# Reshaping a minibinder against bacterial ferritin

The target was a bacterial ferritin, with this sequence: MSKSDLPFHYSDKRISDKMEAALNEQMMTEAAQAQAYLALGSWAEVNNYDGVADFFYKHSAEERNHMFKFLEYINERGGEAKIGAIPAPRDNPSDLESCIEDIWQHELDNSRKIYALVDLALEERDWATFNFLQWFVKEQIEEEALIGDLRDKFSLASREKQDNQNFYSFDRDMSNASQSGEIPREKSLDE

The starting design was a 64-residue minibinder: MKKIDFEEVKRGTFGDEVYEANKEKFEGFIKEAEEAGVDLHSMSEDQLREIFKIFLRRMLEKEQ

Co-folded model of the target and the binder:
């Protein structure tokens, strides 16, 4: 028996059925990303990229927090958060370069999904959901900048890979980014 | 803290020609959002640029 079947008017759902389904899909997308980052963290640790591992483990926790934000919003608006299965993460990357490219593409895809939700909110004139999504719009702008800087920093380290010190420095920089939420600027370009 | 100039953000994002051609649509959007309680001034300029892009794309698609 749903709440709408109760013998008296109990509550109104304040999001459309279409928006509820879309928000639930995004909630599970965040859960899947949390699982994917966890698997990448474990891979990085096994491969002795401790700084990279720390970054991915913390990012996994952040993505799970994002999942909870959607869950809470759906329920608050009188919908029902529906916890589904989380797919197994993709196979481990073959190397650090492919790992970084994979997370870059996943973050770009997530941005497109967030923007599609904003578009739906504008279509429905669902201003409460529009406002809720702005936290995620801001987060995705910051995530793209963060991962973009990571790609740039790794590209520099790759060009100098005959010097293993550069990969070690890169791993240390990843550890610092995990703590601050920001990837340190490459200082060696000017030194 | 400096208040964001929405006109400057929109002109910077789309250029003067596109902004002027769609000025009424943007003014309508901002008014409707503010009447609904959305605090556009609390957003960063980067965030506003993305929101204005989404809005304009939607409006132009409706004209098709």
């Amino acid at each position: 028996m749903s709440k709408s079947d109760l013998p008296f008017h109990y509550s109104d759902k304040r999001i459309s059925d279409k928006m509820e389904a879309a928000l639930n899909e995004q909630m599970m997308t965040e859960a899947a990303q949390a699982q994917a980052y966890l698997a990448l963290g474990s891979w990085a640790e096994v491969n002795n990229y401790d700084g990279v591992a720390d970054f991915f483990y913390k990012h996994s926790a952040e993505e799970r927090n994002h999942m909870f934000k959607f869950l809470e919003y759906i329920n608050e608006r009188g919908g029902e958060a529906k916890i589904g299965a989380i797919p197994a993460p993709r196979d481990n990357p073959s190397d650090l370069e492919s790992c970084i490219e994979d997370i870059w593409q996943h973050e770009l895809d997530n941005s497109r999904k967030i923007y599609a939700l904003v578009d739906l909110a504008l279509e429905e004139r669902d201003w409460a959901t529009f406002n809720f999504l702005q936290w995620f719009v801001k987060e995705q702008i910051e995530e793209e900048a963060l991962i973009g800087d990571l790609r740039d920093k790794f590209s520099l380290a790759s060009r100098e890979k005959q010097d293993n010190q550069n990969f070690y420095s890169f791993d240390r920089d990843m550890s610092n980014a995990s703590q601050s939420g920001e990837i340190p600027r490459e200082k060696s370009l000017d030194e | 803290m400096k208040k964001i100039d929405f006109e400057e953000v929109k002109r910077g994002t789309f250029g003067d020609e596109v902004y002027e051609a769609n000025k009424e649509k943007f003014e309508g959007f901002i008014k409707e959002a503010e009447e609904a309680g959305v605090d556009l001034h609390s957003m960063s300029e980067d965030q506003l640029r993305e929101i204005f892009k989404i809005f304009l794309r939607r409006m132009l698609e409706k004209e098709q």

The site was a mostly helical surface of ferritin. It combined hydrophobic side chains, including Tyr115, Trp127, Phe130 and Ile141, with polar Gln134, acidic Asp119 and Glu123, and a loop bearing Arg125. The binder met it with its second and third helices and the loop between them. Throughout, residues numbered above 100 belong to the target and the rest to the binder.

All structures and binding effects here were computed, not measured in a laboratory. Each round made replacements in the best design so far, called the template, and was compared with it.

## Round 1: D46A and K62E

On the binder's third helix, Asp46 lay against the target's Ile141, while Lys62 had no lasting partner. Think of this pair as a predicted upgrade to binding; it became the template.

Ala46 still touched Ile141, Glu62 formed a salt bridge with Arg125, and Gln47 reached Val137 and Ile141. Removing a charge beside a hydrophobic residue and offering arginine an acid could both have helped.

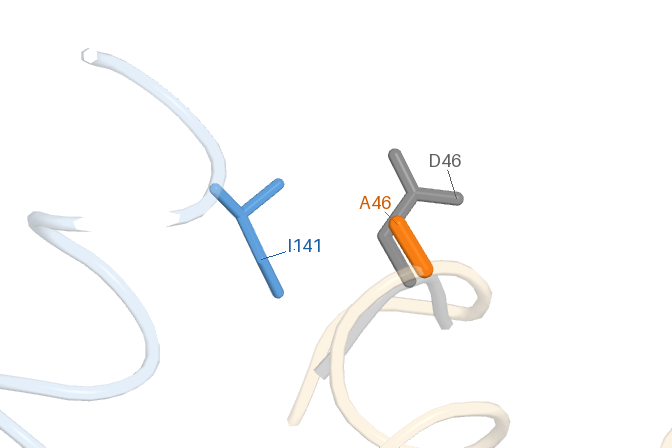
D46A beside the target's Ile141, with the old side chain gray, the new one orange and target residues blue. These views use one predicted model apiece and draw its polar contacts as dashes; the text follows the consensus of the predictions, so the two can differ.

## Round 2: I54L, R58A and E62I

Along the third helix, Ile54 nestled against Tyr115, Val118, Asp119 and Leu122, Arg58 paired with Asp119, and Glu62 paired with Arg125. The combination was a large loss for predicted binding and was dropped.

Leu54 retained only Tyr115 and Val118, while Ala58 and Ile62 merely grazed the target. The vanished salt bridges and thinner packing probably shared the blame.

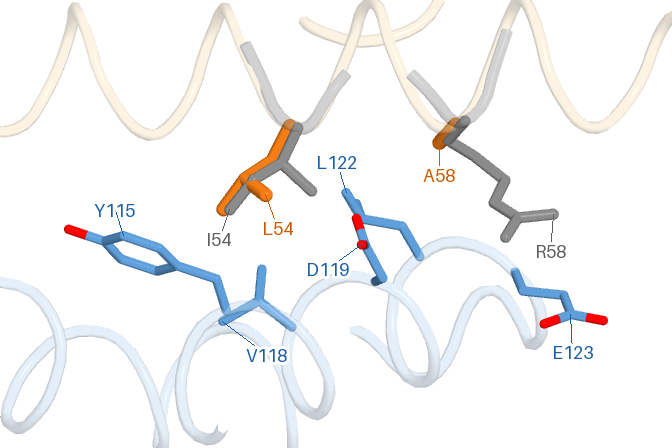
I54L and R58A with the target's Tyr115, Val118, Asp119, Leu122 and Glu123.

## Round 3: E32N, A36M and E50I

Glu32 and Ala36, on the second helix, rested on Trp127, and Glu32 also bridged to Arg125. Glu50, on the third, touched Tyr115 and Ile141. With these replacements, the binder was predicted to be on par with the template, which stayed.

Asn32 and Met36 remained on Trp127, but the bridge from position 32 was gone. Ile50 added contact with Val137. Gains and losses may have cancelled.

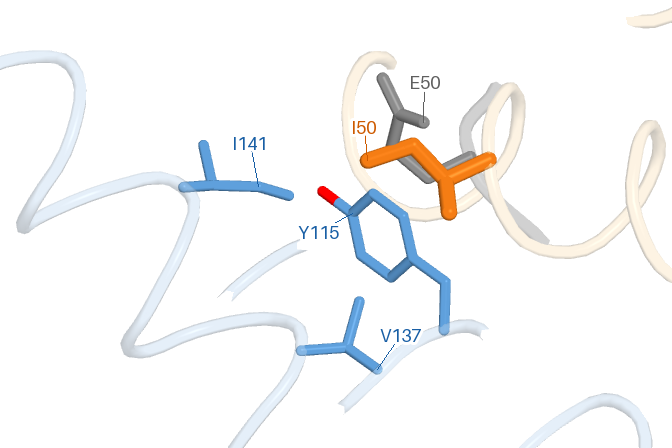
E50I with the target's Tyr115, Val137 and Ile141.

## Round 4: E50I

This time only Glu50, lying against Tyr115 and Ile141, was replaced. With E50I included, the binder was expected to outbind the template, and it became the new one.

Ile50 kept those neighbors and gained Val137. A branched hydrocarbon likely suited this greasy patch better than a carboxylate, which is costly to strip of water. In hindsight, E32N, A36M or both had apparently offset this benefit.

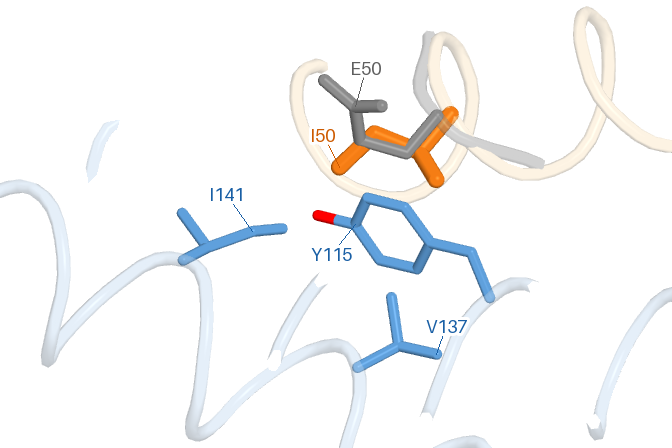
E50I beside the target's Tyr115, Val137 and Ile141.

## Round 5: R58E

The template's Arg58 formed salt bridges with Asp119 and Glu123. R58E rendered the binder less potent in the prediction and was discarded.

Glu58 still touched Leu122 and Glu123, but it put a negative charge near Asp119. Attraction had probably turned into repulsion.

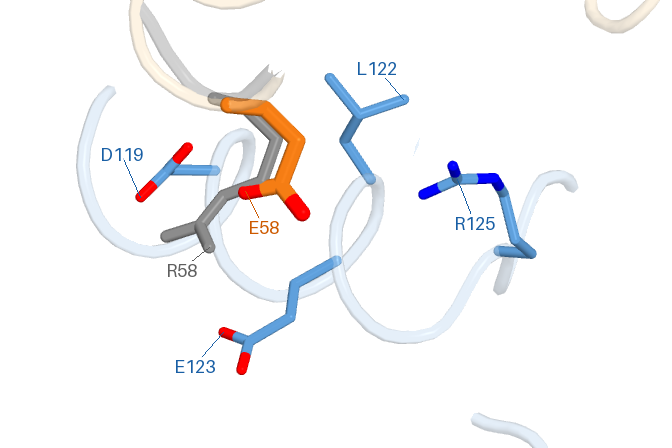
R58E with the target's Asp119, Leu122, Glu123 and Arg125.

## Round 6: E32M and R58K

Glu32 lay on Trp127 and hydrogen-bonded to it, while Arg58 engaged Asp119 and Glu123. Think of these replacements as a steep downgrade to modelled binding; neither was kept.

Met32 touched Trp127 without the hydrogen bond. Lys58 preserved its salt bridges, but the one between Glu62 and Arg125 disappeared. The lost polar contacts may have mattered, or lysine may have imitated arginine's broad, flat tip poorly.

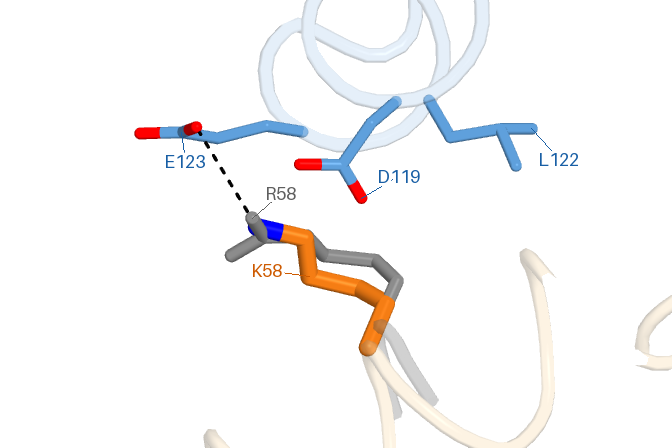
R58K with the target's Asp119, Leu122 and Glu123.

## Round 7: G28A and R57H

Neither Gly28, on the second helix, nor Arg57, on the third, had a stable contact with ferritin. The pair was computed to be binding-neutral and was not adopted.

Ala28 stayed clear of the target and His57 only brushed Asp119, consistent with both positions being peripheral.

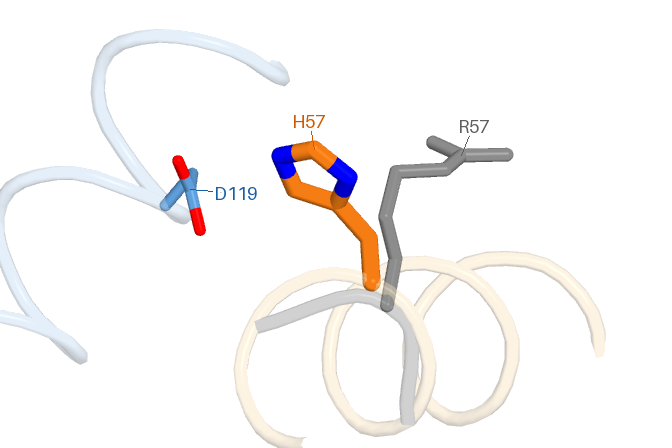
R57H near the target's Asp119.

## Round 8: A33I and E62K

Ala33, on the second helix, sat against Trp127, and Glu62 paired with Arg125. With these replacements, the design was predicted to be a far poorer binder, so the template stood.

Ile33 reached Phe130 as well as Trp127, but Lys62 found no partner. Losing the salt bridge was a plausible cause, though a bulkier residue 33 may also have fitted badly.

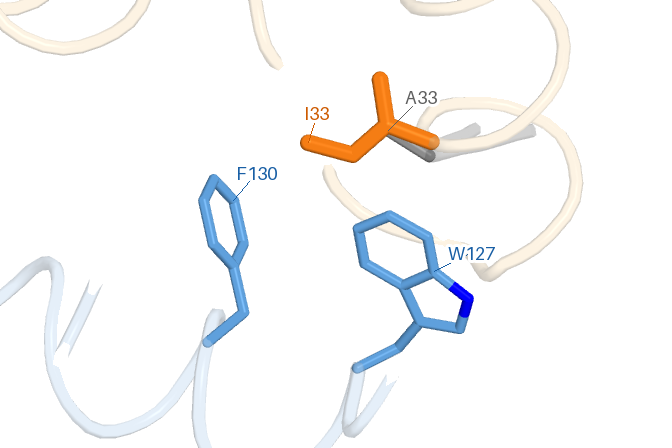
A33I with the target's Trp127 and Phe130.

## Round 9: F29M, E32V and I50A

On the second helix, Phe29 and Glu32 leaned on Trp127, the latter with a hydrogen bond. Ile50 covered Tyr115, Val137 and Ile141. As long as this trio was included, the binder was expected to fall far short of the template, which was retained.

Met29 scarcely reached Arg125 and Trp127, Val32 lost the hydrogen bond, and Ala50 touched only Tyr115. Weakening two separate patches probably added up.

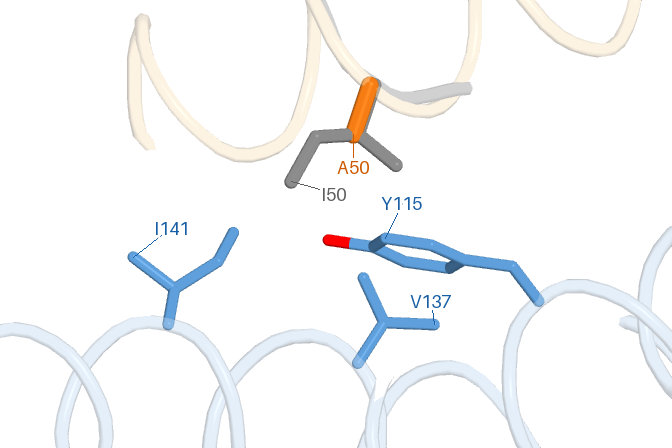
I50A with the target's Tyr115, Val137 and Ile141.

## Round 10: A33Y, Q47S and E62R

Ala33 touched Trp127 and Glu62 paired with Arg125. Gln47, on the third helix, hydrogen-bonded to Gln134, including its backbone, and lay against Val137. These replacements rendered the binder far less potent in the model and were rejected.

No reliable binding pose emerged, so new contacts could not be read. Crowding by tyrosine, serine's short reach and repulsion between arginines were only possible explanations.

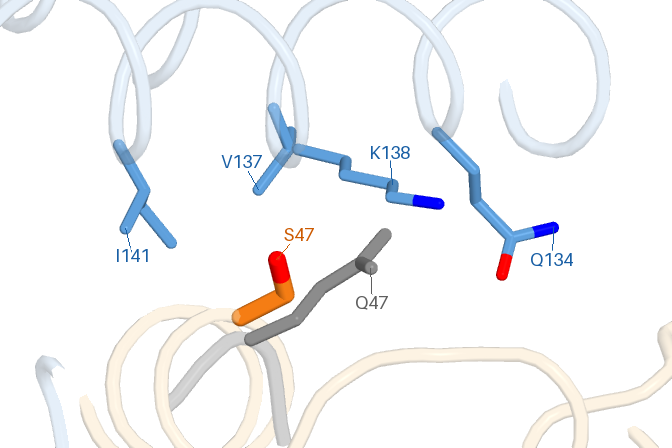
Q47S with the target's Gln134, Val137, Lys138 and Ile141.

## Round 11: F29M

Phe29, resting on Trp127, was now replaced alone. Think of F29M as a neutral replacement for predicted binding; the template kept its phenylalanine.

Met29 also settled against Trp127, as did the binder's Val38, so an aromatic ring seemed unnecessary here. This pointed to E32V and I50A as the likelier sources of the loss in round 9.

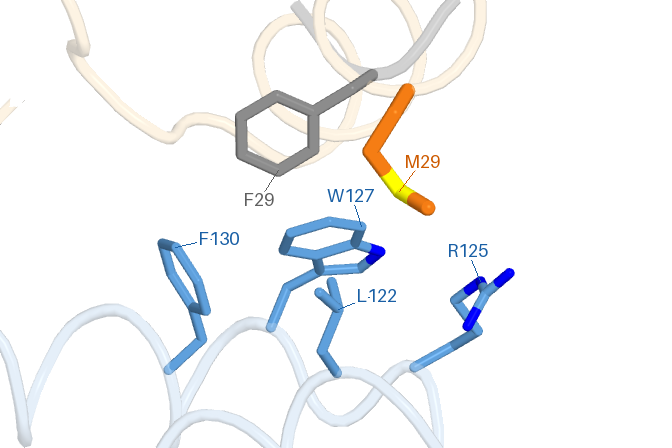
F29M with the target's Leu122, Arg125, Trp127 and Phe130.

## Round 12: M43L and I50A

Met43, in the binder's loop, touched Gln134, and Ile50 spanned Tyr115, Val137 and Ile141. This pair was a predicted loss for binding and was set aside.

Leu43 still met Gln134, and Arg57 gained a salt bridge with Asp119, but Ala50 again abandoned Val137 and Ile141. That uncovered patch was the likelier cause, although M43L was never tested alone.

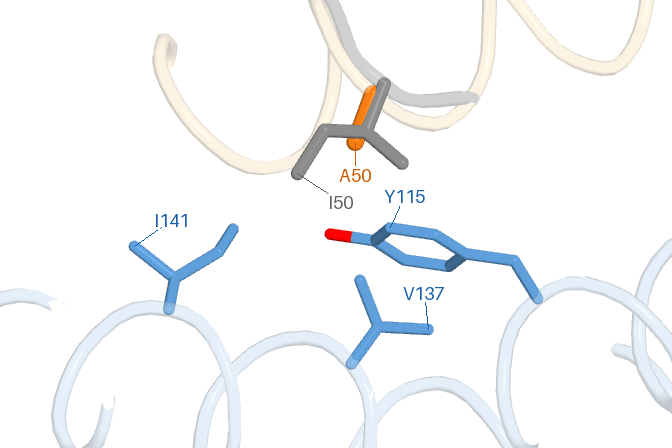
I50A beside the target's Tyr115, Val137 and Ile141.

## Round 13: Q47V, R58E and E62D

Gln47 hydrogen-bonded to Gln134, Arg58 paired with Asp119 and Glu123, and Glu62 paired with Arg125. With all three replaced, the design was modelled as a much poorer binder than the template and went no further.

Val47 touched Val137 and Lys138 but lost the hydrogen bonding, and Glu58 again brought like charge near Asp119. Asp62 made no lasting contact, suggesting that the shorter acid struggled to reach Arg125.

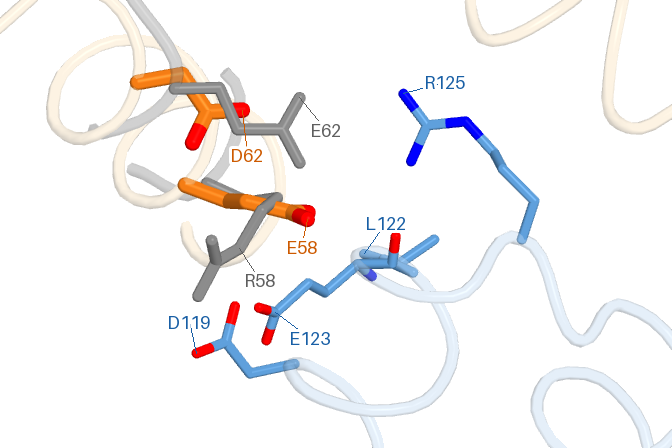
R58E and E62D with the target's Asp119, Leu122, Glu123 and Arg125.

## Round 14: K10M, G12E and R57H

Lys10 and Gly12, on the first helix, and Arg57, on the third, had no persistent target contacts. With these replacements included, the binder was predicted to outbind the template, and all were carried forward.

The new residues made no steady contact either, so the interface did not explain the gain. An effect on the binder's own fold was possible, but no single replacement could be credited.

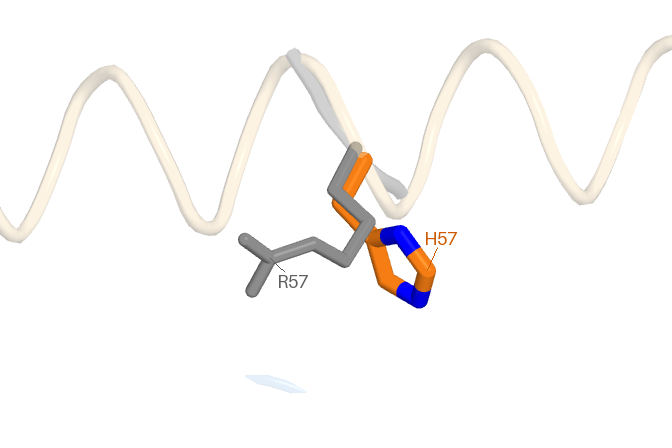
R57H, with no target residue close enough to be drawn.

## Round 15: Q47L

Gln47 hydrogen-bonded to Gln134 and lay along Val137, Lys138 and Ile141. Q47L rendered the binder less potent by prediction and was not kept.

Leu47 held on to Val137 and Ile141 but lost Lys138 and the bonds to Gln134. As with valine, hydrophobic contact apparently could not stand in for glutamine's amide.

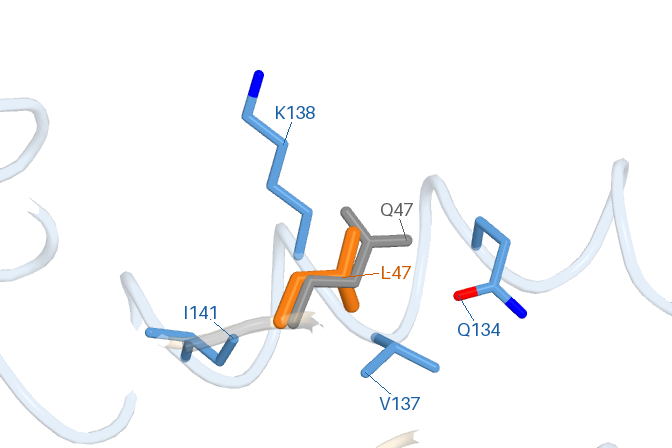
Q47L, with the old binder laid onto the new pose, beside the target's Gln134, Val137, Lys138 and Ile141.

## The overall best design

The best design came from round 14 and carried K10M, G12E, D46A, E50I, R57H and K62E. It was predicted to bind far better than the start, with a confidently modelled interface.

Its sequence was: MKKIDFEEVMRETFGDEVYEANKEKFEGFIKEAEEAGVDLHSMSEAQLRIIFKIFLHRMLEEEQ

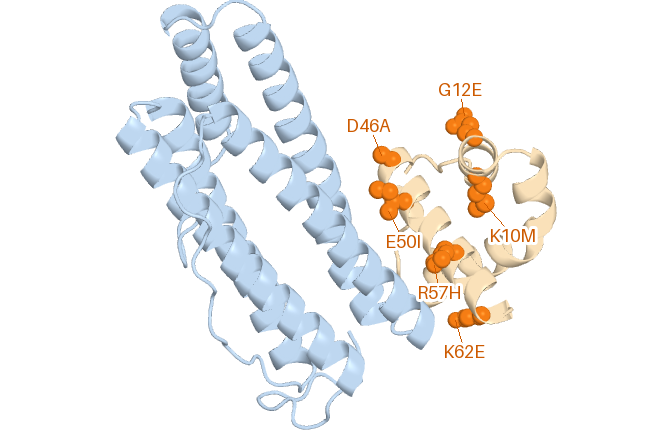
The final complex, with the target pale blue, the binder pale orange and side chains that differ from the start as orange spheres.

## What this target wants from a binder

The predictions favored a hydrophobic center secured by well-placed polar contacts. Ile50 covered the target's Tyr115, Val137 and Ile141, while Ile51 met Phe130 and Ile54 met Tyr115 and Val118. Around Trp127 sat Phe29, for which methionine also served, the small Ala33 and Ala36, and the hydrogen-bonding Glu32.

The favored polar partners were Gln47 for the target's Gln134, Arg58 for its Asp119 and Glu123, and Glu62 for its Arg125. Single replacements argued against an acid at 50 or 58 and against leucine at 47. More tentatively, because the evidence came from combinations, the predictions also disfavored shrinking Ile50, enlarging Ala33, making position 32 hydrophobic, and shortening Glu62 or taking away its negative charge.